# Reading a minibinder interface against a DUF1778 protein

Our target was a DUF1778 domain-containing protein from Alphaproteobacteria, or possibly one domain of it. Its binding site was almost entirely helical, mixing nonpolar side chains with charged ones.

Target sequence: MSAVRRQRGLMATDAEWERVAQAAGASGMEISRYVVSRALAPDDLPREVLRRAIREALVLSKLEERRLREAGAGKAWEDACDAVDAWMDREGMLDRLTDPGAANRWKAAGAAIVPEDTP

Starting minibinder, 75 residues: MKEKNRKELEKLFKQLSEAFKSVRKAREDREENGDDSEEAHKKVISKLIKVIIIILKIYILLPEAEKEEAEEEAS

This is the structural model for those sequences.
Amino acid sequence: MSAVRRQRGLMATDAEWERVAQAAGASGMEISRYVVSRALAPDDLPREVLRRAIREALVLSKLEERRLREAGAGKAWEDACDAVDAWMDREGMLDRLTDPGAANRWKAAGAAIVPEDTP
Amino acid sequence: MKEKNRKELEKLFKQLSEAFKSVRKAREDREENGDDSEEAHKKVISKLIKVIIIILKIYILLPEAEKEEAEEEAS
């Protein structure tokens, strides 16, 4: 069909449109280009891969903890946890992971890397 | 300056894949040998710790690499 762009109508509340305009501005795009680009964007593949990797690591960790505790080797599990904590301290990871700016960057990108569970 | 973060991110995702393979192999070896020793369990856990470390590195780096990509597209 034609590559010519045609004007299309959209229905949105004033509040919805204002949020779209703000998001387009933050992205440095015209509103119409922003809306089309978001509707046509592929899935966020790297974030989805990371999310799946976290889920698998959590499942494996739980299975291995259970296996060690059932075998009477719970101390080996605690030592492993201590090793991770020591690594995180050496790398300053706790500060970087708990930085409020980090949470905002992830929220703005629209993806959670840890499965959302009800507490 | 250049896309250093994107190249490092690609390297980390490759390392993540290899680290998961190592966990699976260590678990398979433990099962095949019927080995319930502390050393067999520590080997599996050691490989799993590597996975966790790589995940955390990706978690920190991924938003930064995405920001760089967005800035390039806006230029």
């Amino acid at each position: 069909m034609s590559a010519v762009r045609r004007q299309r109508g959209l229905m949105a509340t004033d509040a919805e449109w204002e949020r779209v305009a703000q998001a387009a501005g933050a992205s440095g795009m015209e509103i119409s280009r922003y809306v089309v680009s978001r509707a046509l964007a592929p899935d966020d593949l790297p974030r989805e891969v990371l999310r799946r990797a976290i889920r698998e690591a959590l499942v494996l960790s739980k299975l291995e903890e259970r296996r060690l505790r059932e075998a009477g080797a719970g101390k080996a599990w605690e030592d492993a946890c201590d090793a991770v904590d020591a690594w995180m301290d050496r790398e300053g990871m706790l500060d970087r992971l708990t930085d409020p700016g980090a949470a905002n960057r992830w929220k703005a990108a629209g993806a959670a890397i840890v499965p959302e569970d009800t507490p | 300056m250049k896309e250093k973060n994107r190249k490092e991110l690609e390297k980390l995702f490759k390392q993540l894949s290899e680290a998961f393979k190592s966990v699976r192999k260590a678990r398979e070896d433990r099962e095949e040998n019927g080995d319930d020793s502390e050393e067999a369990h520590k080997k599996v856990i050691s490989k799993l710790i590597k996975v966790i470390i790589i995940i955390l590195k990706i978690y920190i780096l991924l938003p930064e690499a995405e920001k760089e990509e967005a800035e390039e597209e806006a230029s």

The binder's first helix lay along the target from P46 to R67, while its second reached across L68, V84, W87 and W106. Every structure and binding change here came from a computational model, and none was measured. Substitutions always refer to the binder, and each trial was compared with the current lead, initially the starting design.

## Trial 1: I55L

I55L was predicted to bind worse. In the binder's second helix, both side chains rested against the target's A53 and I54, so the contacts alone did not explain the loss. Perhaps isoleucine's branching, closer to the backbone, fitted better.

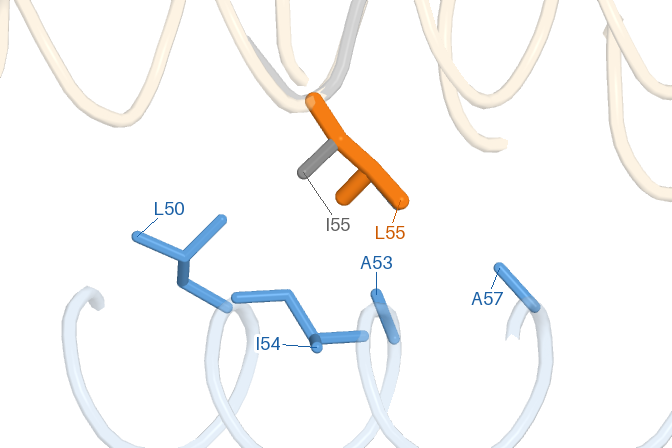
I55L beside target A53 and I54, with the old side chain gray, the new one orange and target residues blue. Only one of the repeated predictions is pictured each time, with dashes for its possible hydrogen bonds; the text counts only contacts that most of the models share.

## Trial 2: I49P/I53F/L56I

With I49P/I53F/L56I, predicted affinity fell sharply. The original second-helix residues had covered target A80, V84, W87, M88 and L97, but the variant could not be placed reliably. Proline disrupts helices and was the natural suspect, although we could not separate the three substitutions.

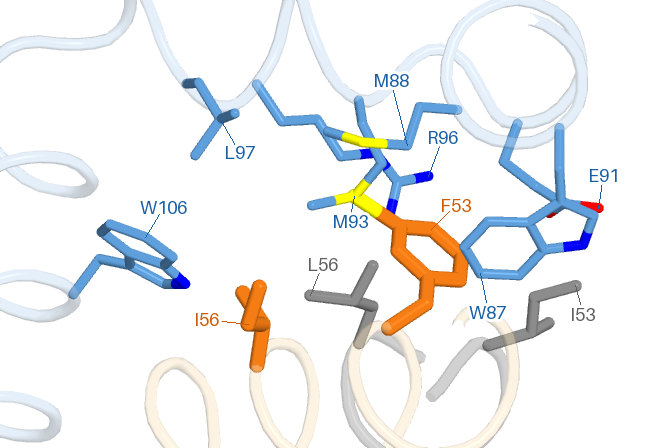
L56I and I53F near target W87, M88 and L97.

## Trial 3: E69D

E69D performed about the same in silico. Near the binder's C-terminus, neither acidic side chain made lasting contact with the target. Elsewhere, binder L56 lost touch with target L97, at no evident cost.

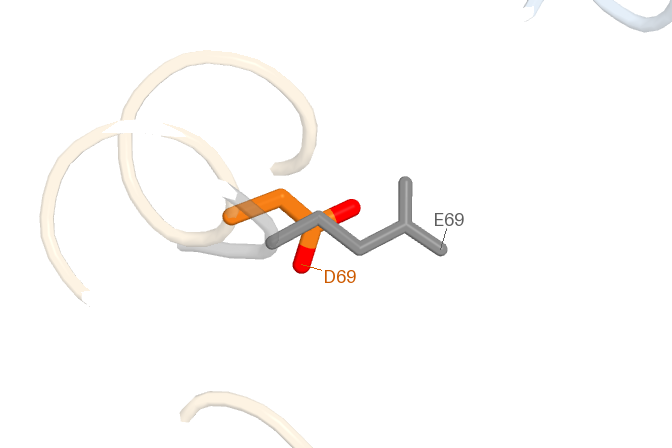
E69D, with no target residue close enough to draw.

## Trial 4: E73A

Predicted affinity held steady with E73A. This position, one helical turn further along, had no persistent partner before or after, so its charge seemed dispensable. We still had the starting design as the current lead.

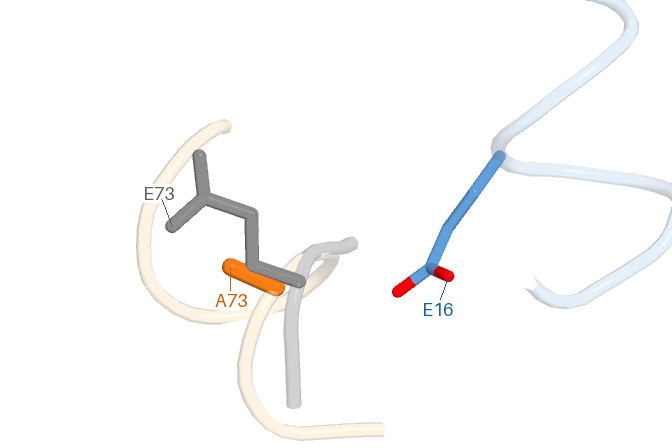
E73A and target E16, with the old binder overlaid on the new pose.

## Trial 5: I49L

I49L was predicted to destabilize the complex. Leucine met the same target residues as isoleucine, A80 and V84. As at binder position 55, the partners did not reveal why, but this small nonpolar patch may have been sensitive to shape.

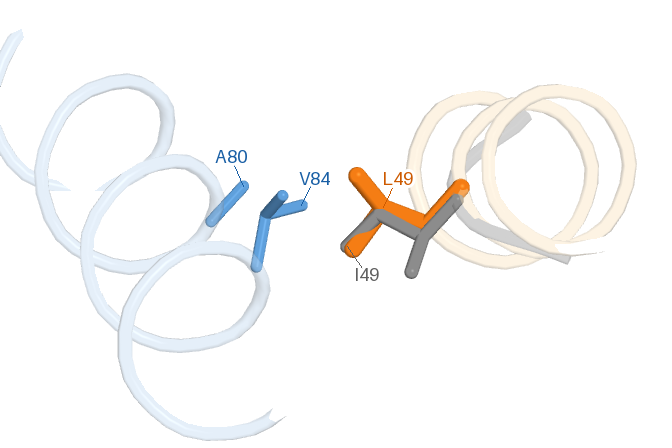
I49L against target A80 and V84.

## Trial 6: L48P

L48P underperformed badly in silico. Binder L48 had nestled against target L60 and S61; with proline, no trustworthy binding arrangement emerged. Proline lacks the amide hydrogen a helix needs, so it probably distorted the second helix while also removing leucine's packing.

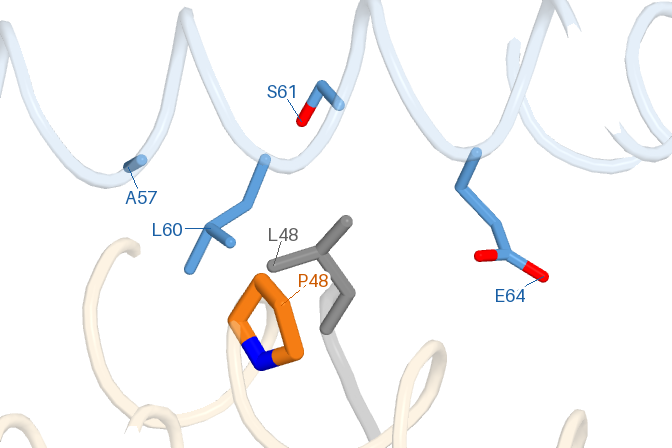
L48P near target L60, S61 and E64.

## Trial 7: K25A/I45L/L56Y

K25A/I45L/L56Y was predicted to bind about as well as the current lead. Binder position 25 stayed clear of the target. L45 extended its reach from target L68 to A76, W77 and A80, while Y56 kept W87 but traded M88 and L97 for E91 and M93.

Binder H41 also lost target R67, and binder I60 lost M93 and L97. Gains and losses may have cancelled, and nothing was carried forward.

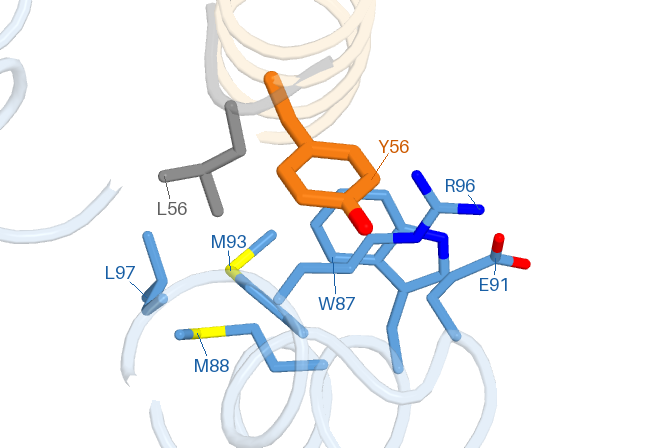
L56Y among target W87, E91, M93 and L97.

## Trial 8: R24Y/H41N/I53K

R24Y/H41N/I53K was predicted to stabilize the complex. In the first helix, R24's salt bridge to target E56 gave way to a tyrosine hydrogen bond, with the ring lying against E56 and L60. N41 kept target L68 but let go of R67.

K53 still leaned on target W87, as lysine's long hydrocarbon stem allows. No single substitution could claim the credit, and all three entered the current lead.

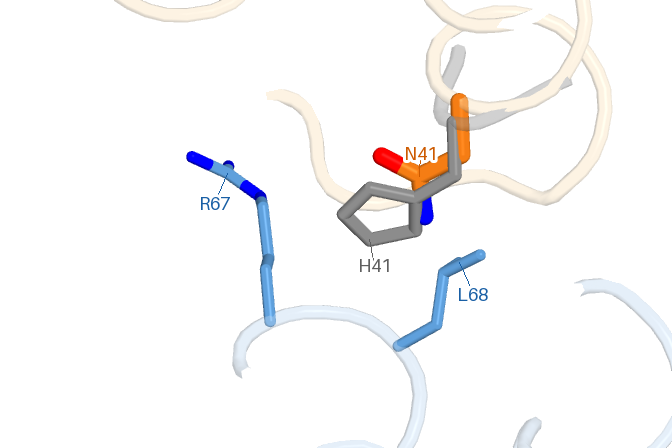
H41N beside target R67 and L68.

## Trial 9: L56E

L56E was predicted to bind far more weakly. Leucine had sat against target W87 and L97, whereas glutamate only grazed W87, M88 and M93. Binder F20 gained target A57, but binder I60 lost M93. A carboxylate is costly to strip of water, which likely made it a poor match for this oily patch.

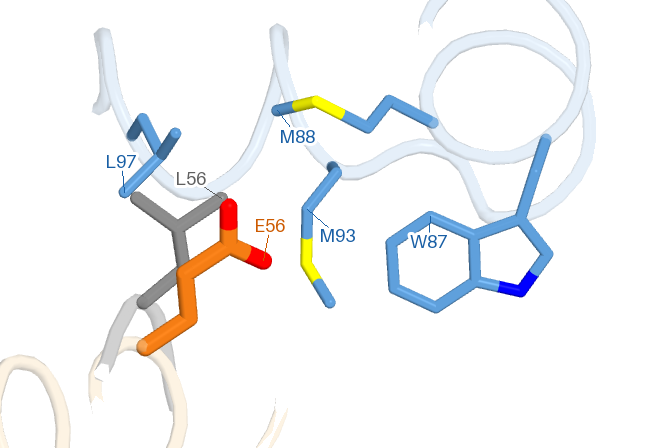
L56E near target W87, M88, M93 and L97.

## Trial 10: Y24R/K53I/Y59L

Predicted affinity fell with Y24R/K53I/Y59L. The two reversions restored the salt bridge to target E56 and put isoleucine back on W87. L59 kept target L50 but lost tyrosine's reach to L97 and W106. The binder shifted, and its L62 left target P46. Either the reversions or the smaller residue at 59 could have been responsible.

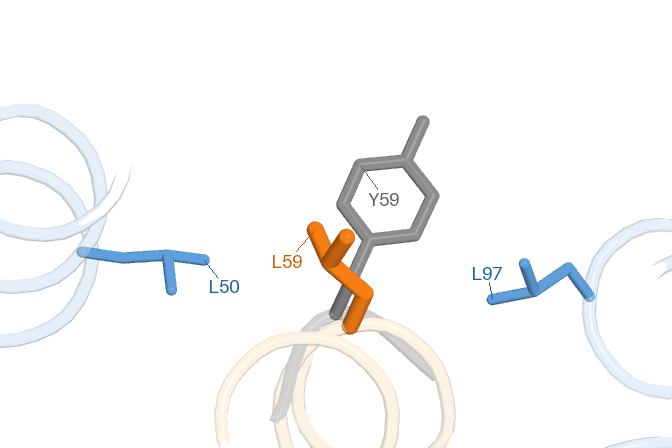
Y59L near target L50 and L97, with the old binder overlaid on the new pose.

## Trial 11: L56Y

On its own, L56Y underperformed in silico. Tyrosine retained target W87, reached E91 and M93, and hydrogen-bonded to R96. However, it gave up L97, and binder I60 lost M93. The new hydrogen bond apparently could not repay the disturbed nonpolar packing.

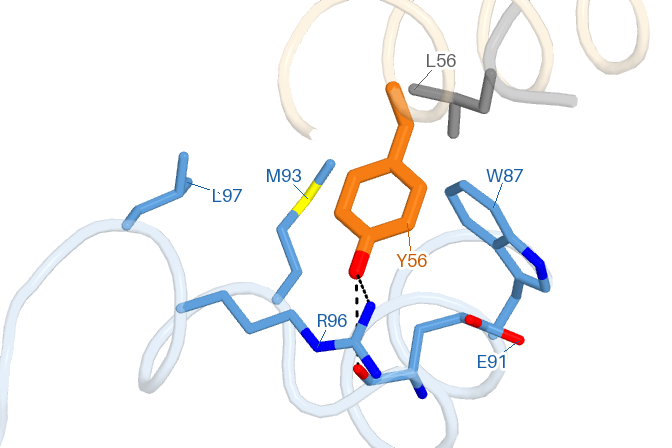
L56Y with target W87, M93, R96 and L97.

## Trial 12: Y24H

Y24H left predicted affinity essentially unchanged. Histidine preserved the hydrogen bond to target E56 without tyrosine's packing against E56 and L60, suggesting that this packing mattered little. The current lead kept its tyrosine.

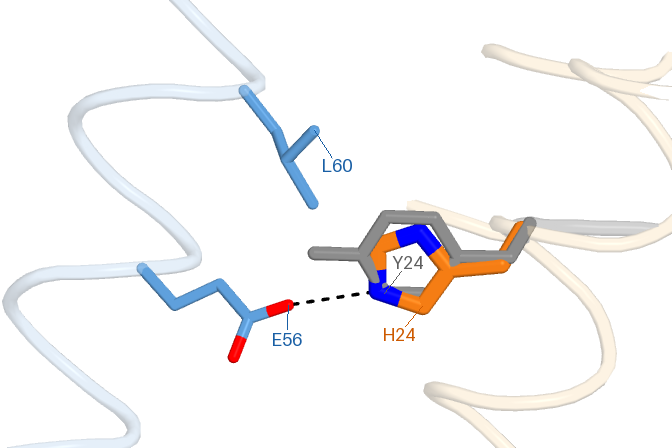
Y24H beside target E56 and L60.

## Trial 13: P63N

P63N was predicted neither to stabilize nor to destabilize the complex. Late in the second helix, asparagine held on to target W106 but lost R105. Meanwhile, binder L9 picked up target P46 and binder I55 picked up L50, possibly compensating. Proline stayed.

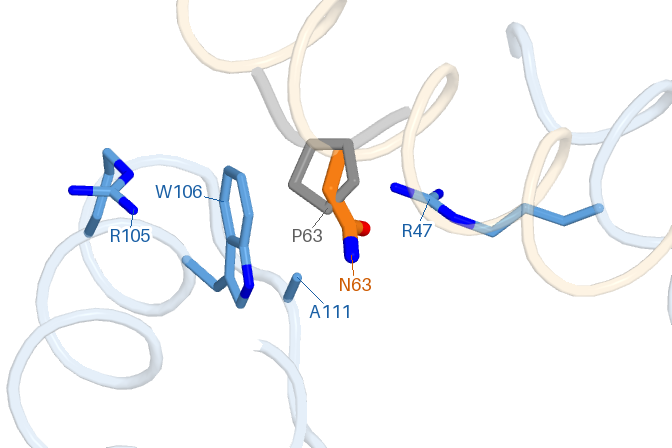
P63N near target R105 and W106.

## Trial 14: F20M/I49W/I55Y

F20M/I49W/I55Y was predicted to bind much worse. M20 kept target E56 but surrendered A53 and L60. W49 exchanged target A80 for W87, and Y55 exchanged A53 for L50. Binder L48 moved from target S61 to A57, and binder L16 gained A53. Two bulky rings may have crowded the interface, though the lost phenylalanine could also have mattered.

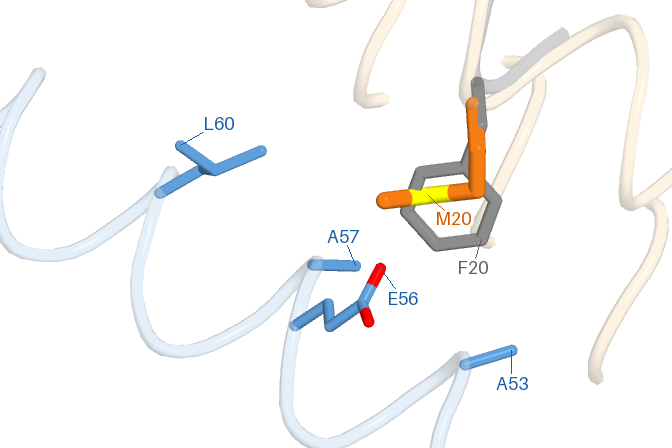
F20M facing target A53, E56 and L60.

## Trial 15: D36V/V51I/K53S

The combination D36V/V51I/K53S was predicted to bind more weakly. In the binder's loop, V36 lost the salt bridge to target R67, although neighboring D35 formed one. Position 51 skimmed target A57 with either residue.

S53 abandoned target W87 and merely brushed I113 and V114. Uncovering W87 was a plausible, unisolated cause, and new contacts from binder L16 and F20 did not rescue the design.

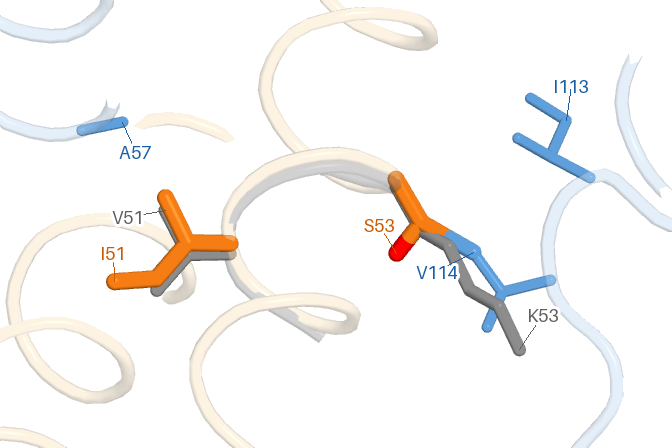
K53S and V51I with target A57, I113 and V114, the old binder overlaid on the new pose.

## Trial 16: I49H

I49H lowered predicted affinity. Histidine still touched target A80 and V84, and binder F20 gained A57. Polarity may have hurt, but leucine had also underperformed here, so isoleucine's particular shape was the more consistent explanation.

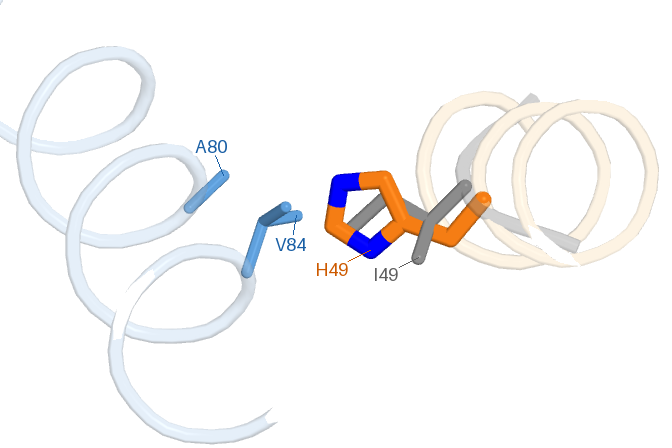
I49H against target A80 and V84.

## Trial 17: L62G

L62G was predicted to destabilize the complex. Leucine had covered target P46 and R47, while glycine, having no side chain, held neither. Its flexibility may also have loosened this end of the binder's second helix.

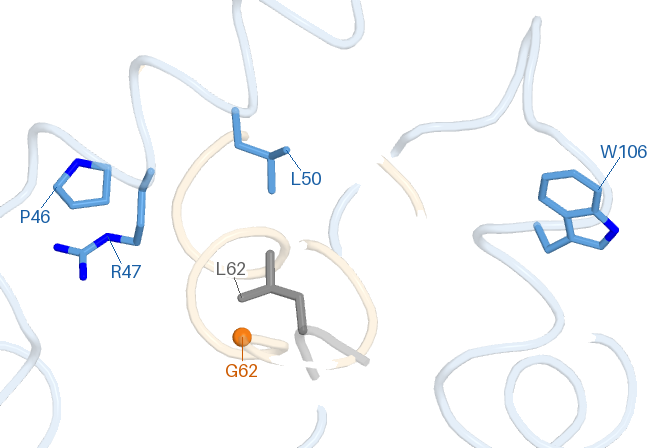
L62G near target P46, R47 and W106.

## Trial 18: I45L

With I45L, predicted affinity rose. Isoleucine had touched only target L68; leucine added A76, W77 and A80, and binder F20 gained A57. Branching farther from the backbone probably let leucine fill this nonpolar recess, and it joined the current lead.

Looking back, L56Y may have masked this benefit in trial 7, although the background differed.

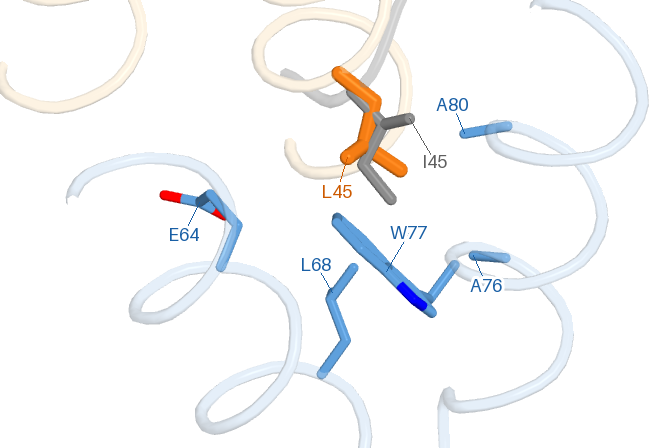
I45L among target L68, A76, W77 and A80.

## Trial 19: I55L/L56Y/E69D

I55L/L56Y/E69D underperformed in silico. L55 retained target A53 and I54, and D69 remained unengaged. Y56 again gave up target L97 while hydrogen-bonding to R96, and binder I60 again lost M93. The result agreed with the separate losses from I55L and L56Y, and the current lead stood.

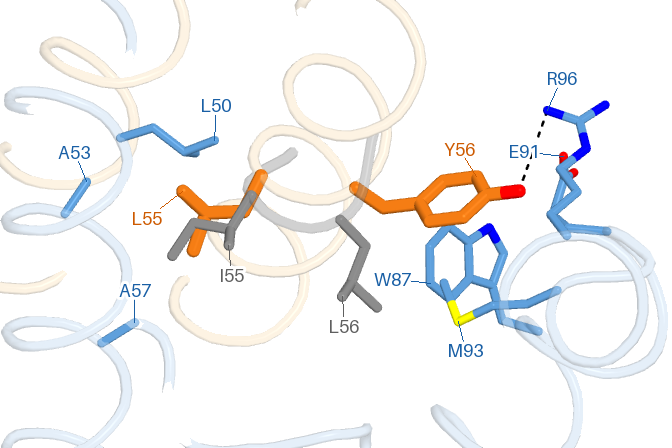
L56Y and I55L near target A53, W87, M93 and R96.

## What the predictions favored

The best design came from trial 18 and carried R24Y/H41N/I45L/I53K. It was predicted to bind better than the start, through a confidently modelled interface.

Final sequence: MKEKNRKELEKLFKQLSEAFKSVYKAREDREENGDDSEEANKKVLSKLIKVIKIILKIYILLPEAEKEEAEEEAS

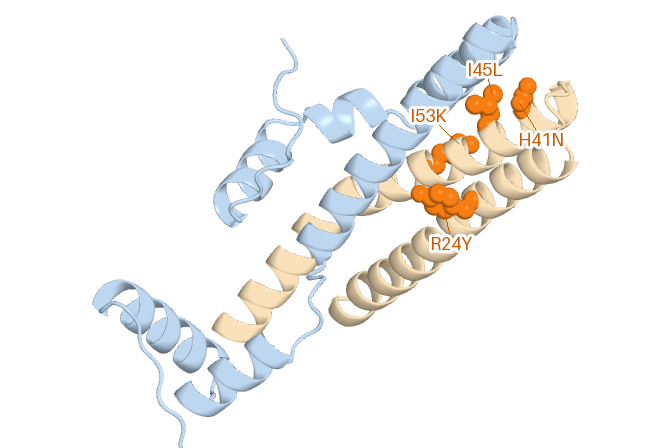
The final complex, with the target pale blue, the binder pale orange and side chains that differ from the start as orange spheres.

So what did this target want? Above all, the predictions favored well-fitted nonpolar side chains along the binder's second helix: leucine at 45 for the recess by target W77, at 48 for L60, at 56 for W87 and L97, and at 62 for P46 and R47. Isoleucine was preferred at 49, against target V84, and at 55, against A53 and I54. Swapping these two isomers was not a neutral move.

With less certainty, the predictions favored rings at binder positions 20 and 59, and a side chain at 53 long enough to reach target W87. Position 24 accepted tyrosine or histidine as a hydrogen-bond partner for target E56. Salt bridges from binder R27, R30, E31, D36 and E66 to target E64, R67 and R47 completed the modelled interface, though none was tested alone. Binder positions 63, 69 and 73 tolerated the changes tried.

The predictions argued against proline in the middle of the second helix, glycine at 62, a negative charge at 56, and rings at 49 or 56, even when a ring offered a new hydrogen bond.